# Fitting a nanobody to a Laceyella spore coat protein

## The two sequences

The target is a spore coat protein from Laceyella, a genus of spore-forming bacteria; the sequence used may be one domain of it. The binder is a nanobody, a single antibody domain that grips mainly through three loops, CDR1 to CDR3. Residues are numbered straight along each chain, not by an antibody scheme.

Target: MEQLTQEELLKLEELLELEALSIKKTQAAINEGNETEWEPLLTEALTMHKQHLQQLIDQLRNHSGQARMQH

Starting nanobody: QVQLQESGGGLVQAGGSLRLSCAASGSISSYIAMGWYRQAPGKQRELLASIFSTGFEIYADSVKDRFTISRDNAKNTVYLQINSLKPEDTAVYYCNSYGEDSGGYINRYWGQGTQVTVSS

Every structure, and every effect on binding described here, comes from a prediction model; none was measured in a laboratory.

## The site

The nanobody sits over three parts of the target. The first helix offers greasy residues (Leu9, Leu16, Leu21) beside two acids (Glu13, Glu17) and two lysines (Lys24, Lys25). A second helix adds Leu53, Ile57 and Leu60. Near the chain's end, a short strand around Arg68 lies alongside the binder's CDR2, and the two backbones hydrogen-bond to each other.

Each step starts from the best design so far. Mutations are carried forward only when the result ranks higher; otherwise the next step returns to that same design.

## The middle of CDR2

Problem: The binder's Ile58 lies against target Glu13, Leu16, Leu60 and Ala67, while Gly55 only grazes Gln70. What happens with G55S + I58Y?

Solution: The pair ranks far lower, and the best design so far is unchanged. The model finds no placement to trust, so no new contacts can be read. Tyrosine is larger than isoleucine and carries a polar hydroxyl, which may suit this greasy spot poorly, though G55S could share the blame.

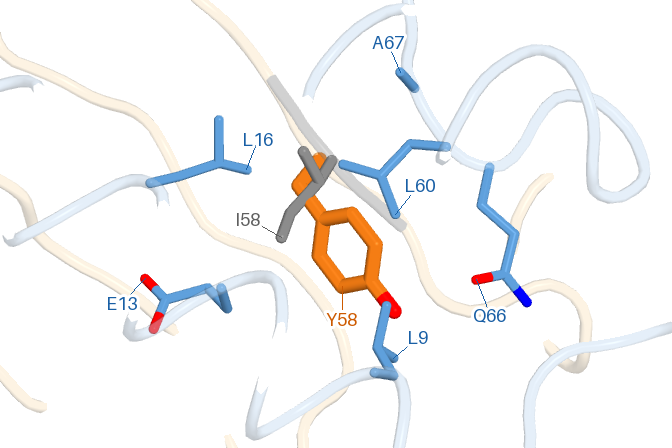
Close-up of I58Y laid onto the earlier design's pose, with the old side chain gray, the new one orange and target residues including Leu16, Leu60 and Ala67 blue. Only one of the repeated predictions is pictured each time, with dashes for its possible hydrogen bonds; the text follows the consensus of the predictions, so the two can differ.

Problem: The same Ile58 can be made rigid instead of larger. Arg108, in CDR3, forms a salt bridge with target Glu17. Does I58P + R108K hold the complex together?

Solution: By the model, this design is far less likely to bind, and it is not kept. Its position on the target is again uncertain. Lysine keeps the positive charge, so proline is the likelier culprit: it is rigid and has no backbone hydrogen to donate, in a stretch whose neighbours pair with the target's backbone.

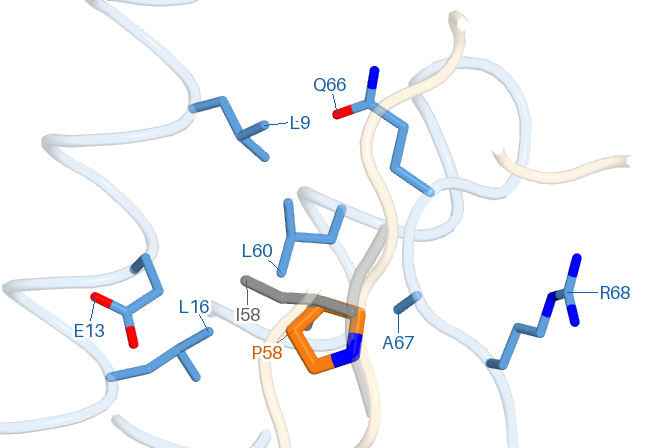
Close-up of I58P laid onto the earlier design's pose, with target residues including Leu16, Leu60, Ala67 and Arg68.

## CDR1 and CDR3 over the first helix

Problem: In CDR1, the backbone of Ser30 hydrogen-bonds to target Lys24, and Ile32 rests on Glu17, Ala20 and Leu21. Can S30N + I32L do the same job?

Solution: The modelled interface deteriorates badly, leaving no dependable pose, and the earlier design stands. Leucine is as greasy as isoleucine and about the same size, so simple chemistry does not explain the size of the drop, and the contacts do not either.

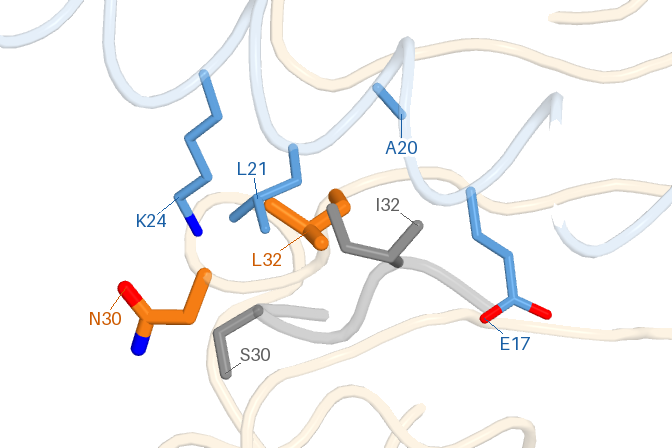
Close-up of S30N and I32L, with target residues Glu17, Ala20, Leu21 and Lys24.

Problem: Tyr98 in CDR3 leans on target Glu17, and Gly55 in CDR2 still only grazes Gln70. What does G55T + Y98H do?

Solution: It is predicted to destabilize the complex severely, and neither mutation is retained. The model cannot place the variant with confidence. Glycine is the smallest residue, so the extra bulk at 55 may be hard to accommodate; histidine is also smaller than tyrosine, and the two effects cannot be separated.

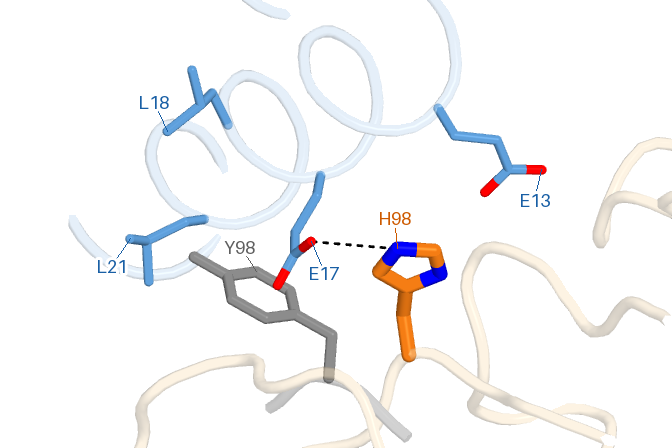
Close-up of Y98H, with target residues Glu13, Glu17, Leu18 and Leu21.

Problem: Ile106 in CDR3 covers target Leu21, close to the Arg108 salt bridge with Glu17. How does I106R + R108K fare?

Solution: It ranks lower, though not disastrously so, and the best design so far remains. Here the pose survives: Lys108 keeps the salt bridge with Glu17, and Arg106 reaches Leu18 and Leu21. Glu100 loses its salt bridge with Lys24 but now touches Lys25. A charged arginine against leucines is a plausible weak point.

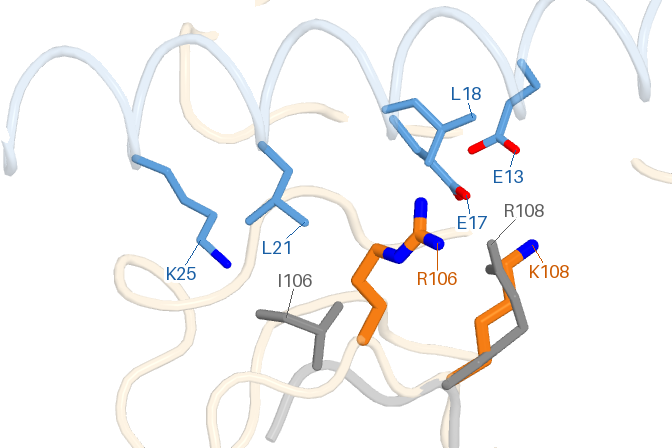
Close-up of I106R and R108K, with target residues including Glu17, Leu18, Leu21 and Lys25.

Problem: Back in CDR1, Ile32 covers target Glu17, Ala20 and Leu21, and Ala33 makes slight contact with Glu13 and Glu17. Will I32N + A33V be tolerated?

Solution: The variant is far less likely to bind, by the model, and is dropped with no reliable pose to examine. Asparagine is polar where isoleucine met greasy residues, which may contribute. Polarity cannot be the whole story at 32, since the pair containing leucine also fell far.

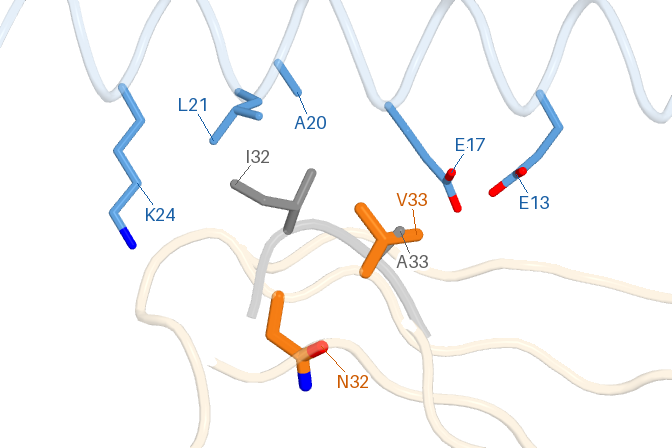
Close-up of I32N and A33V laid onto the earlier design's pose, with target residues including Glu17, Ala20 and Leu21.

## CDR2 and its neighbouring loops

Problem: Ser50 hydrogen-bonds to target Glu13, and Phe52 lies across Glu13, Leu16 and Glu17. Might positive charges exploit those acids, as in S50R + F52K?

Solution: No: the pair ranks far lower, with the binder's placement unresolved, and the design reverts. Opposite charge alone is evidently not enough. Both replacements are long and charged, and losing the greasy ring beside Leu16 may cost more than the acids repay.

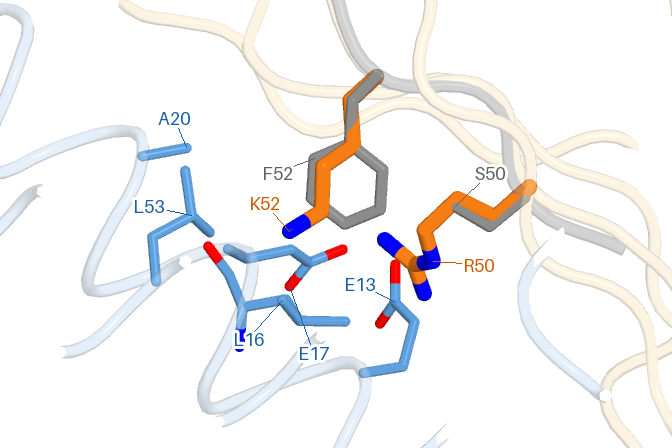
Close-up of S50R and F52K laid onto the earlier design's pose, with target residues including Glu13, Leu16 and Glu17.

Problem: Tyrosine at 58 can also be tried with a different partner. Ser30 supplies its backbone hydrogen bond to target Lys24, and Ile58 fills the space by Glu13, Leu16, Leu60 and Ala67. What becomes of S30G + I58Y?

Solution: The complex is predicted to be strongly destabilized, so the earlier design continues. Once more there is no pose worth interpreting. I58Y is common to two large drops with different partners, which makes its size and polarity more suspect without proving the case.

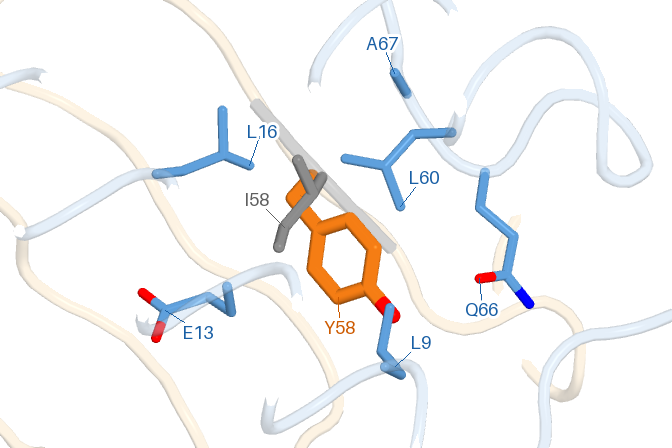
Close-up of I58Y laid onto the earlier design's pose, with target residues including Glu13, Leu16, Leu60 and Ala67.

Problem: Glu57 pairs backbone to backbone with target Arg68, while Ile106 covers Leu21. Can both side chains shrink, in E57D + I106T?

Solution: This design ranks higher and becomes the best so far, with both mutations carried forward. Asp57 keeps the backbone pairing and Thr106 still touches Leu21. Elsewhere, Ser30 gains a hydrogen bond to Lys24, and Glu100 now touches that lysine. These small gains explain the improvement only in part, and the pair cannot be split.

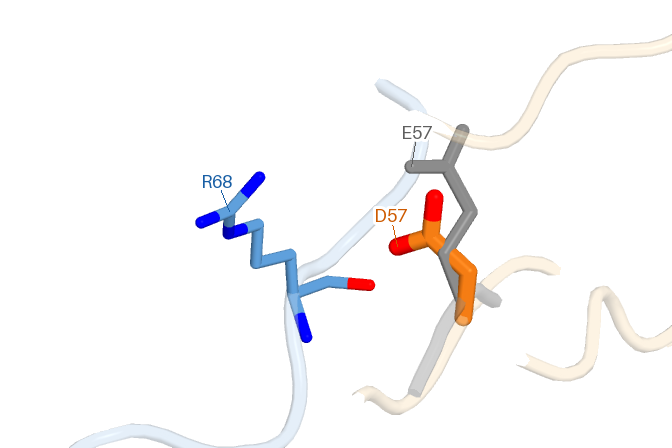
Close-up of E57D beside target residue Arg68.

Problem: Tyr98 rests on target Glu17, and Arg108 bonds to the same acid through opposite charge. What follows from Y98F + R108W?

Solution: The modelled interface deteriorates drastically, with no credible pose, and both residues return to what they were. Tryptophan is uncharged and cannot form the salt bridge, a likely part of the loss. Phenylalanine keeps tyrosine's ring but not its hydroxyl; its share is unknown.

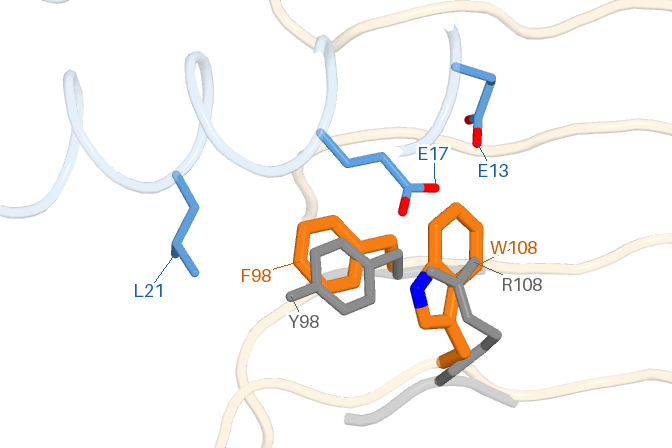
Close-up of Y98F and R108W laid onto the earlier design's pose, with target residues Glu13, Glu17 and Leu21.

Problem: Tyr59 pairs its backbone with target Gln66 and lies on Arg68. Glu100 touches Lys24 and forms a salt bridge with Lys25. Is Y59W + E100I worth giving up that charge?

Solution: The model favors the exchange: the variant is more likely to bind and is the new best design so far. Trp59 keeps its backbone bonds and spreads over Gln66, Ala67 and Arg68, while Ile100 moves onto Leu21. Asp57 gains a salt bridge with Arg68, though Ser30 and Asp61 lose hydrogen bonds. The larger aromatic surface and the new greasy contact probably help, in unknown proportion.

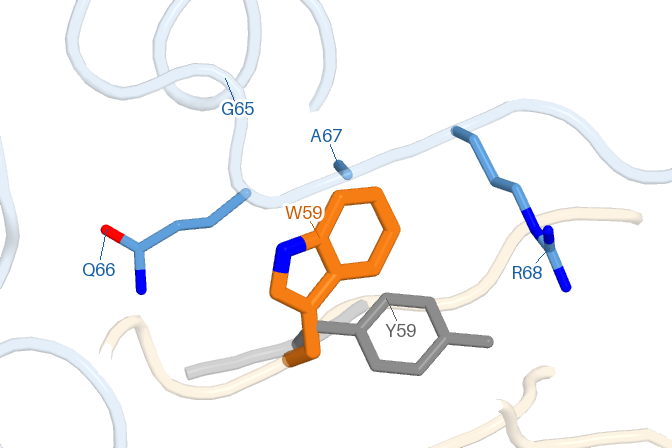
Close-up of Y59W, with target residues Gly65, Gln66, Ala67 and Arg68.

## The tip of CDR2

Problem: Ser53 hardly meets target Lys24, and Thr54 touches Ala20 and Leu53. Can the tip do more with S53E + T54I?

Solution: The modelled interface improves, and both mutations join the best design so far. Glu53 forms a salt bridge with Lys24, Ile54 sits against Ile23 and Leu53, and Trp59 also reaches Gly65. An acid facing a lysine and a greasier residue facing greasy ones both make sense, but the two were not tested apart.

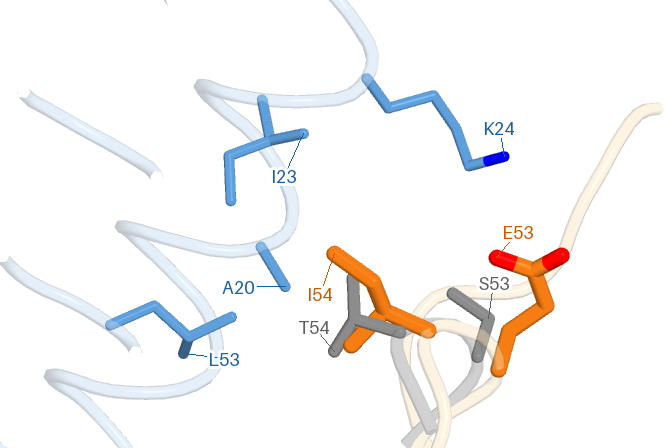
Close-up of S53E and T54I, with target residues Ala20, Ile23, Lys24 and Leu53.

Problem: Phe56 lies among target Leu16, Leu53, Ile57 and Met69, with Ile58 alongside on Glu13, Leu16, Leu60 and Ala67. Is leucine an adequate stand-in for each, as in F56L + I58L?

Solution: The variant ranks about level, so the existing design is kept. Leu56 gives up Leu53, and Leu58 gives up Leu16, but most contacts persist. Ile32 gains Glu17, while Ile54 loses Ile23 and Trp59 loses Gly65. Leucine is still greasy, which probably explains why so little changes.

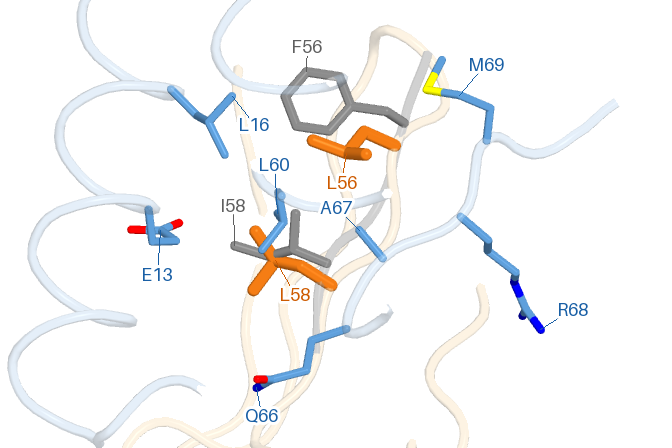
Close-up of F56L and I58L, with target residues including Leu16, Leu60, Ala67 and Met69.

Problem: What if position 56 becomes small and polar? A33G + F56S alters Phe56, with its contacts to target Leu16, Leu53, Ile57 and Met69, and Ala33, which only brushes Glu13 and Glu17.

Solution: The result ranks far lower and is discarded. Ser56 still touches Ile57 and Met69 but loses Leu16 and Leu53, and Gly33 has no lasting contact. Phe52 also leaves Glu13, and Ile54 leaves Ile23. Serine's small, polar side chain probably covers the greasy surface poorly, though A33G may add to the damage.

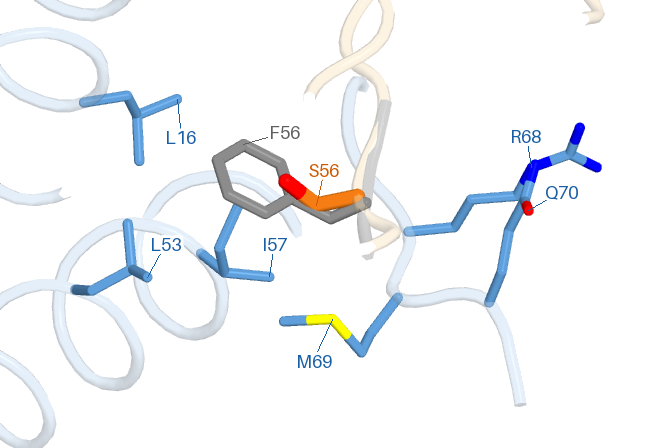
Close-up of F56S, with target residues including Leu16, Leu53, Ile57 and Met69.

Problem: Phe56 touches target Leu16, Leu53, Ile57 and Met69; Trp59 covers Gly65 to Arg68 and pairs its backbone with Gln66. What does F56R + W59Y change?

Solution: By the model, binding becomes far less likely, and the previous design stays in place. The variant has no clear position on the target. Arginine brings a positive charge into greasy surroundings, a reasonable explanation, but the return to tyrosine at 59 may also matter.

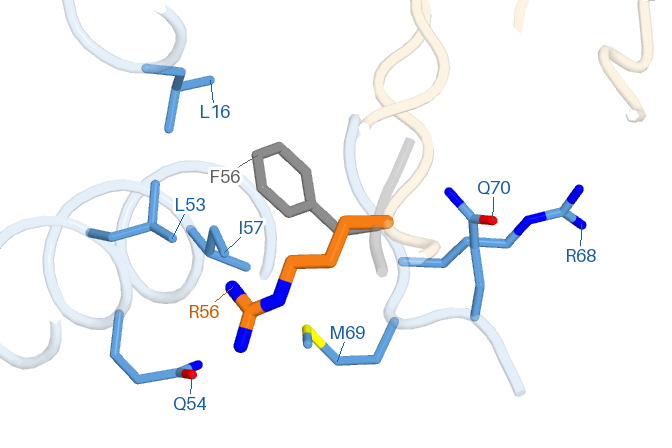
Close-up of F56R laid onto the earlier design's pose, with target residues including Leu16, Leu53, Ile57 and Met69.

Problem: Ser50 hydrogen-bonds to target Glu13, and Asp57 holds Arg68 through a salt bridge and backbone pairing. Does S50E + D57Y keep these advantages?

Solution: Only some, and the pair ranks lower, so it is not adopted. Glu50 sits near Glu13 and Glu17, while Tyr57 keeps the backbone pairing and touches Gln70 but loses the salt bridge. Phe52 and Ile54 also lose a contact each. Repulsion between like charges and the missing salt bridge are both likely costs.

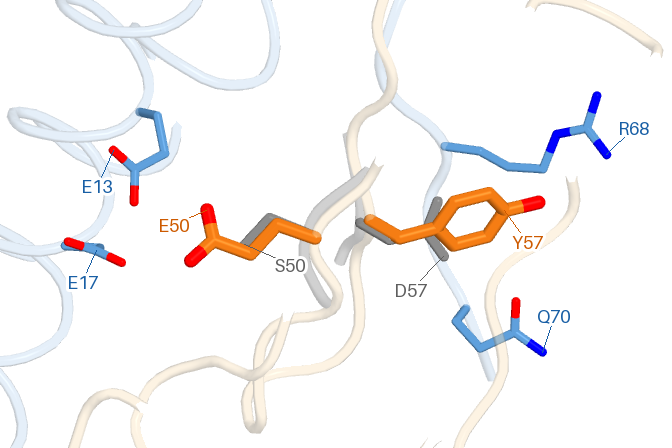
Close-up of S50E and D57Y, with target residues Glu13, Glu17, Arg68 and Gln70.

Problem: Ile54 lies on target Ile23 and Leu53, and Thr106 on Leu21. How sensitive are these places to I54L + T106A?

Solution: Hardly at all, it seems: the variant is predicted to bind about as well, and the best design so far does not change. Leu54 shifts to Ala20, Ala106 still meets Leu21, and Ile32 loses Ala20 and Lys24. Both new side chains remain uncharged and greasy, which may be enough here.

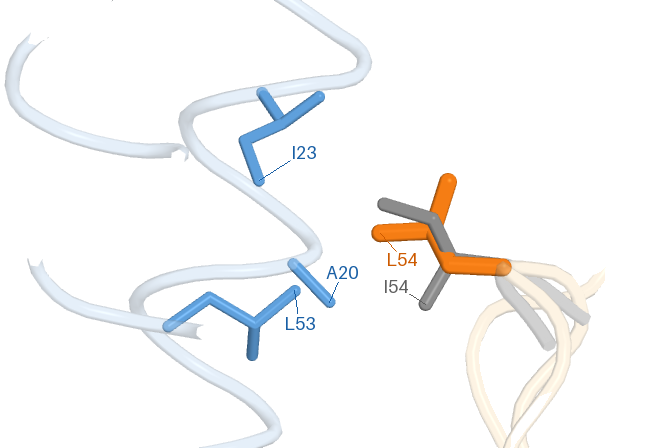
Close-up of I54L, with target residues Ala20, Ile23 and Leu53.

Problem: Glu53 forms its salt bridge with target Lys24, and Phe56 sits by Leu16, Leu53, Ile57 and Met69. What is the effect of E53S + F56R?

Solution: A large predicted loss of stability follows, without a trustworthy pose, and the design is rejected. Serine cannot replace the salt bridge, and arginine again puts charge among greasy residues. F56R now appears in two large drops with different partners, but neither isolates it.

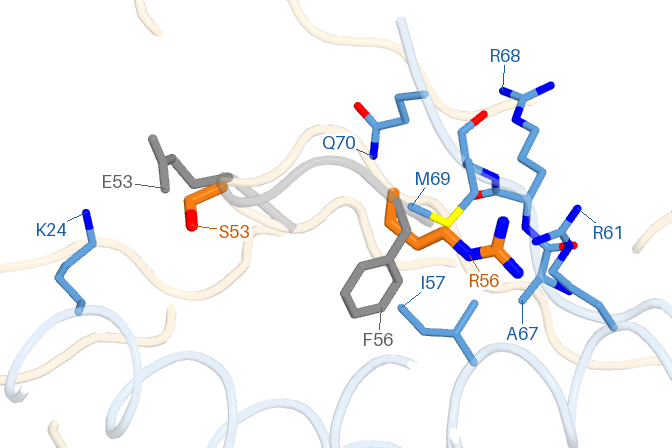
Close-up of E53S and F56R laid onto the earlier design's pose, with target residues including Lys24, Ile57 and Met69.

Problem: Gly55 now pairs backbone to backbone with target Gln70, next to Phe56 and its contacts with Leu16, Leu53, Ile57 and Met69. Can both become asparagine, G55N + F56N?

Solution: The model ranks this far lower, with no firm placement, and the best design so far is left intact. Asparagine is polar where Phe56 was greasy, and bulkier than the glycine at 55. Either change could contribute.

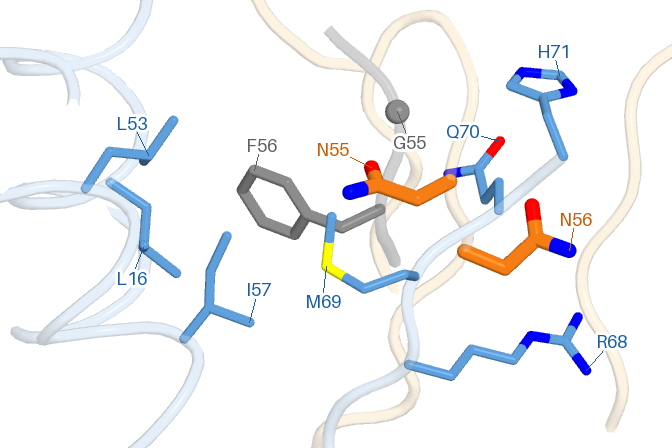
Close-up of G55N and F56N laid onto the earlier design's pose, with target residues including Leu53, Ile57, Met69 and Gln70.

## What this target wants from a binder

The overall best design carries S53E, T54I, E57D, Y59W, E100I and I106T, and it ranks far above the starting nanobody.

Final nanobody: QVQLQESGGGLVQAGGSLRLSCAASGSISSYIAMGWYRQAPGKQRELLASIFEIGFDIWADSVKDRFTISRDNAKNTVYLQINSLKPEDTAVYYCNSYGIDSGGYTNRYWGQGTQVTVSS

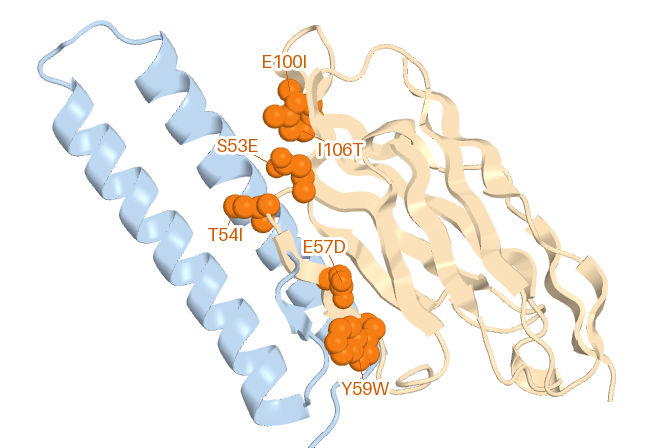
The whole final complex, with the target pale blue, the binder pale orange and the side chains that differ from the start shown as orange spheres.

The predictions favor a CDR2 that lies along the target's end strand and fills the groove between the helices. Position 56 calls for a large greasy side chain: phenylalanine and leucine rank alike, while every pair with serine, arginine or asparagine there falls far. Position 58 suits isoleucine or leucine; pairs with tyrosine or proline do badly. Phenylalanine at 52 and glycine at 55 look best kept, although each was only changed alongside something else.

Charge pays where it meets its opposite. The model favors an acid at 53 facing target Lys24, aspartate at 57 facing Arg68, and a positive residue at 108 facing Glu17. Position 50, near Glu13 and Glu17, seems to want a small polar residue: the pair with glutamate ranks lower, and the pair with arginine far lower.

Around these, a broad aromatic at 59 and greasy residues at 54 and 100 accompany the gains. Position 106 accepts small, uncharged side chains over Leu21, but the pair with arginine loses ground. Tyr98 and the CDR1 residues Ser30, Ile32 and Ala33 are best left alone, since every pair that altered them fell far, for reasons the contacts do not fully show.

The mistakes to avoid, then, are charged or polar groups against the leucines, bulk or stiffness in the middle of CDR2, and acids beside the target's own acids. Because mutations always came in pairs, these remain modelled tendencies, and laboratory binding is still untested.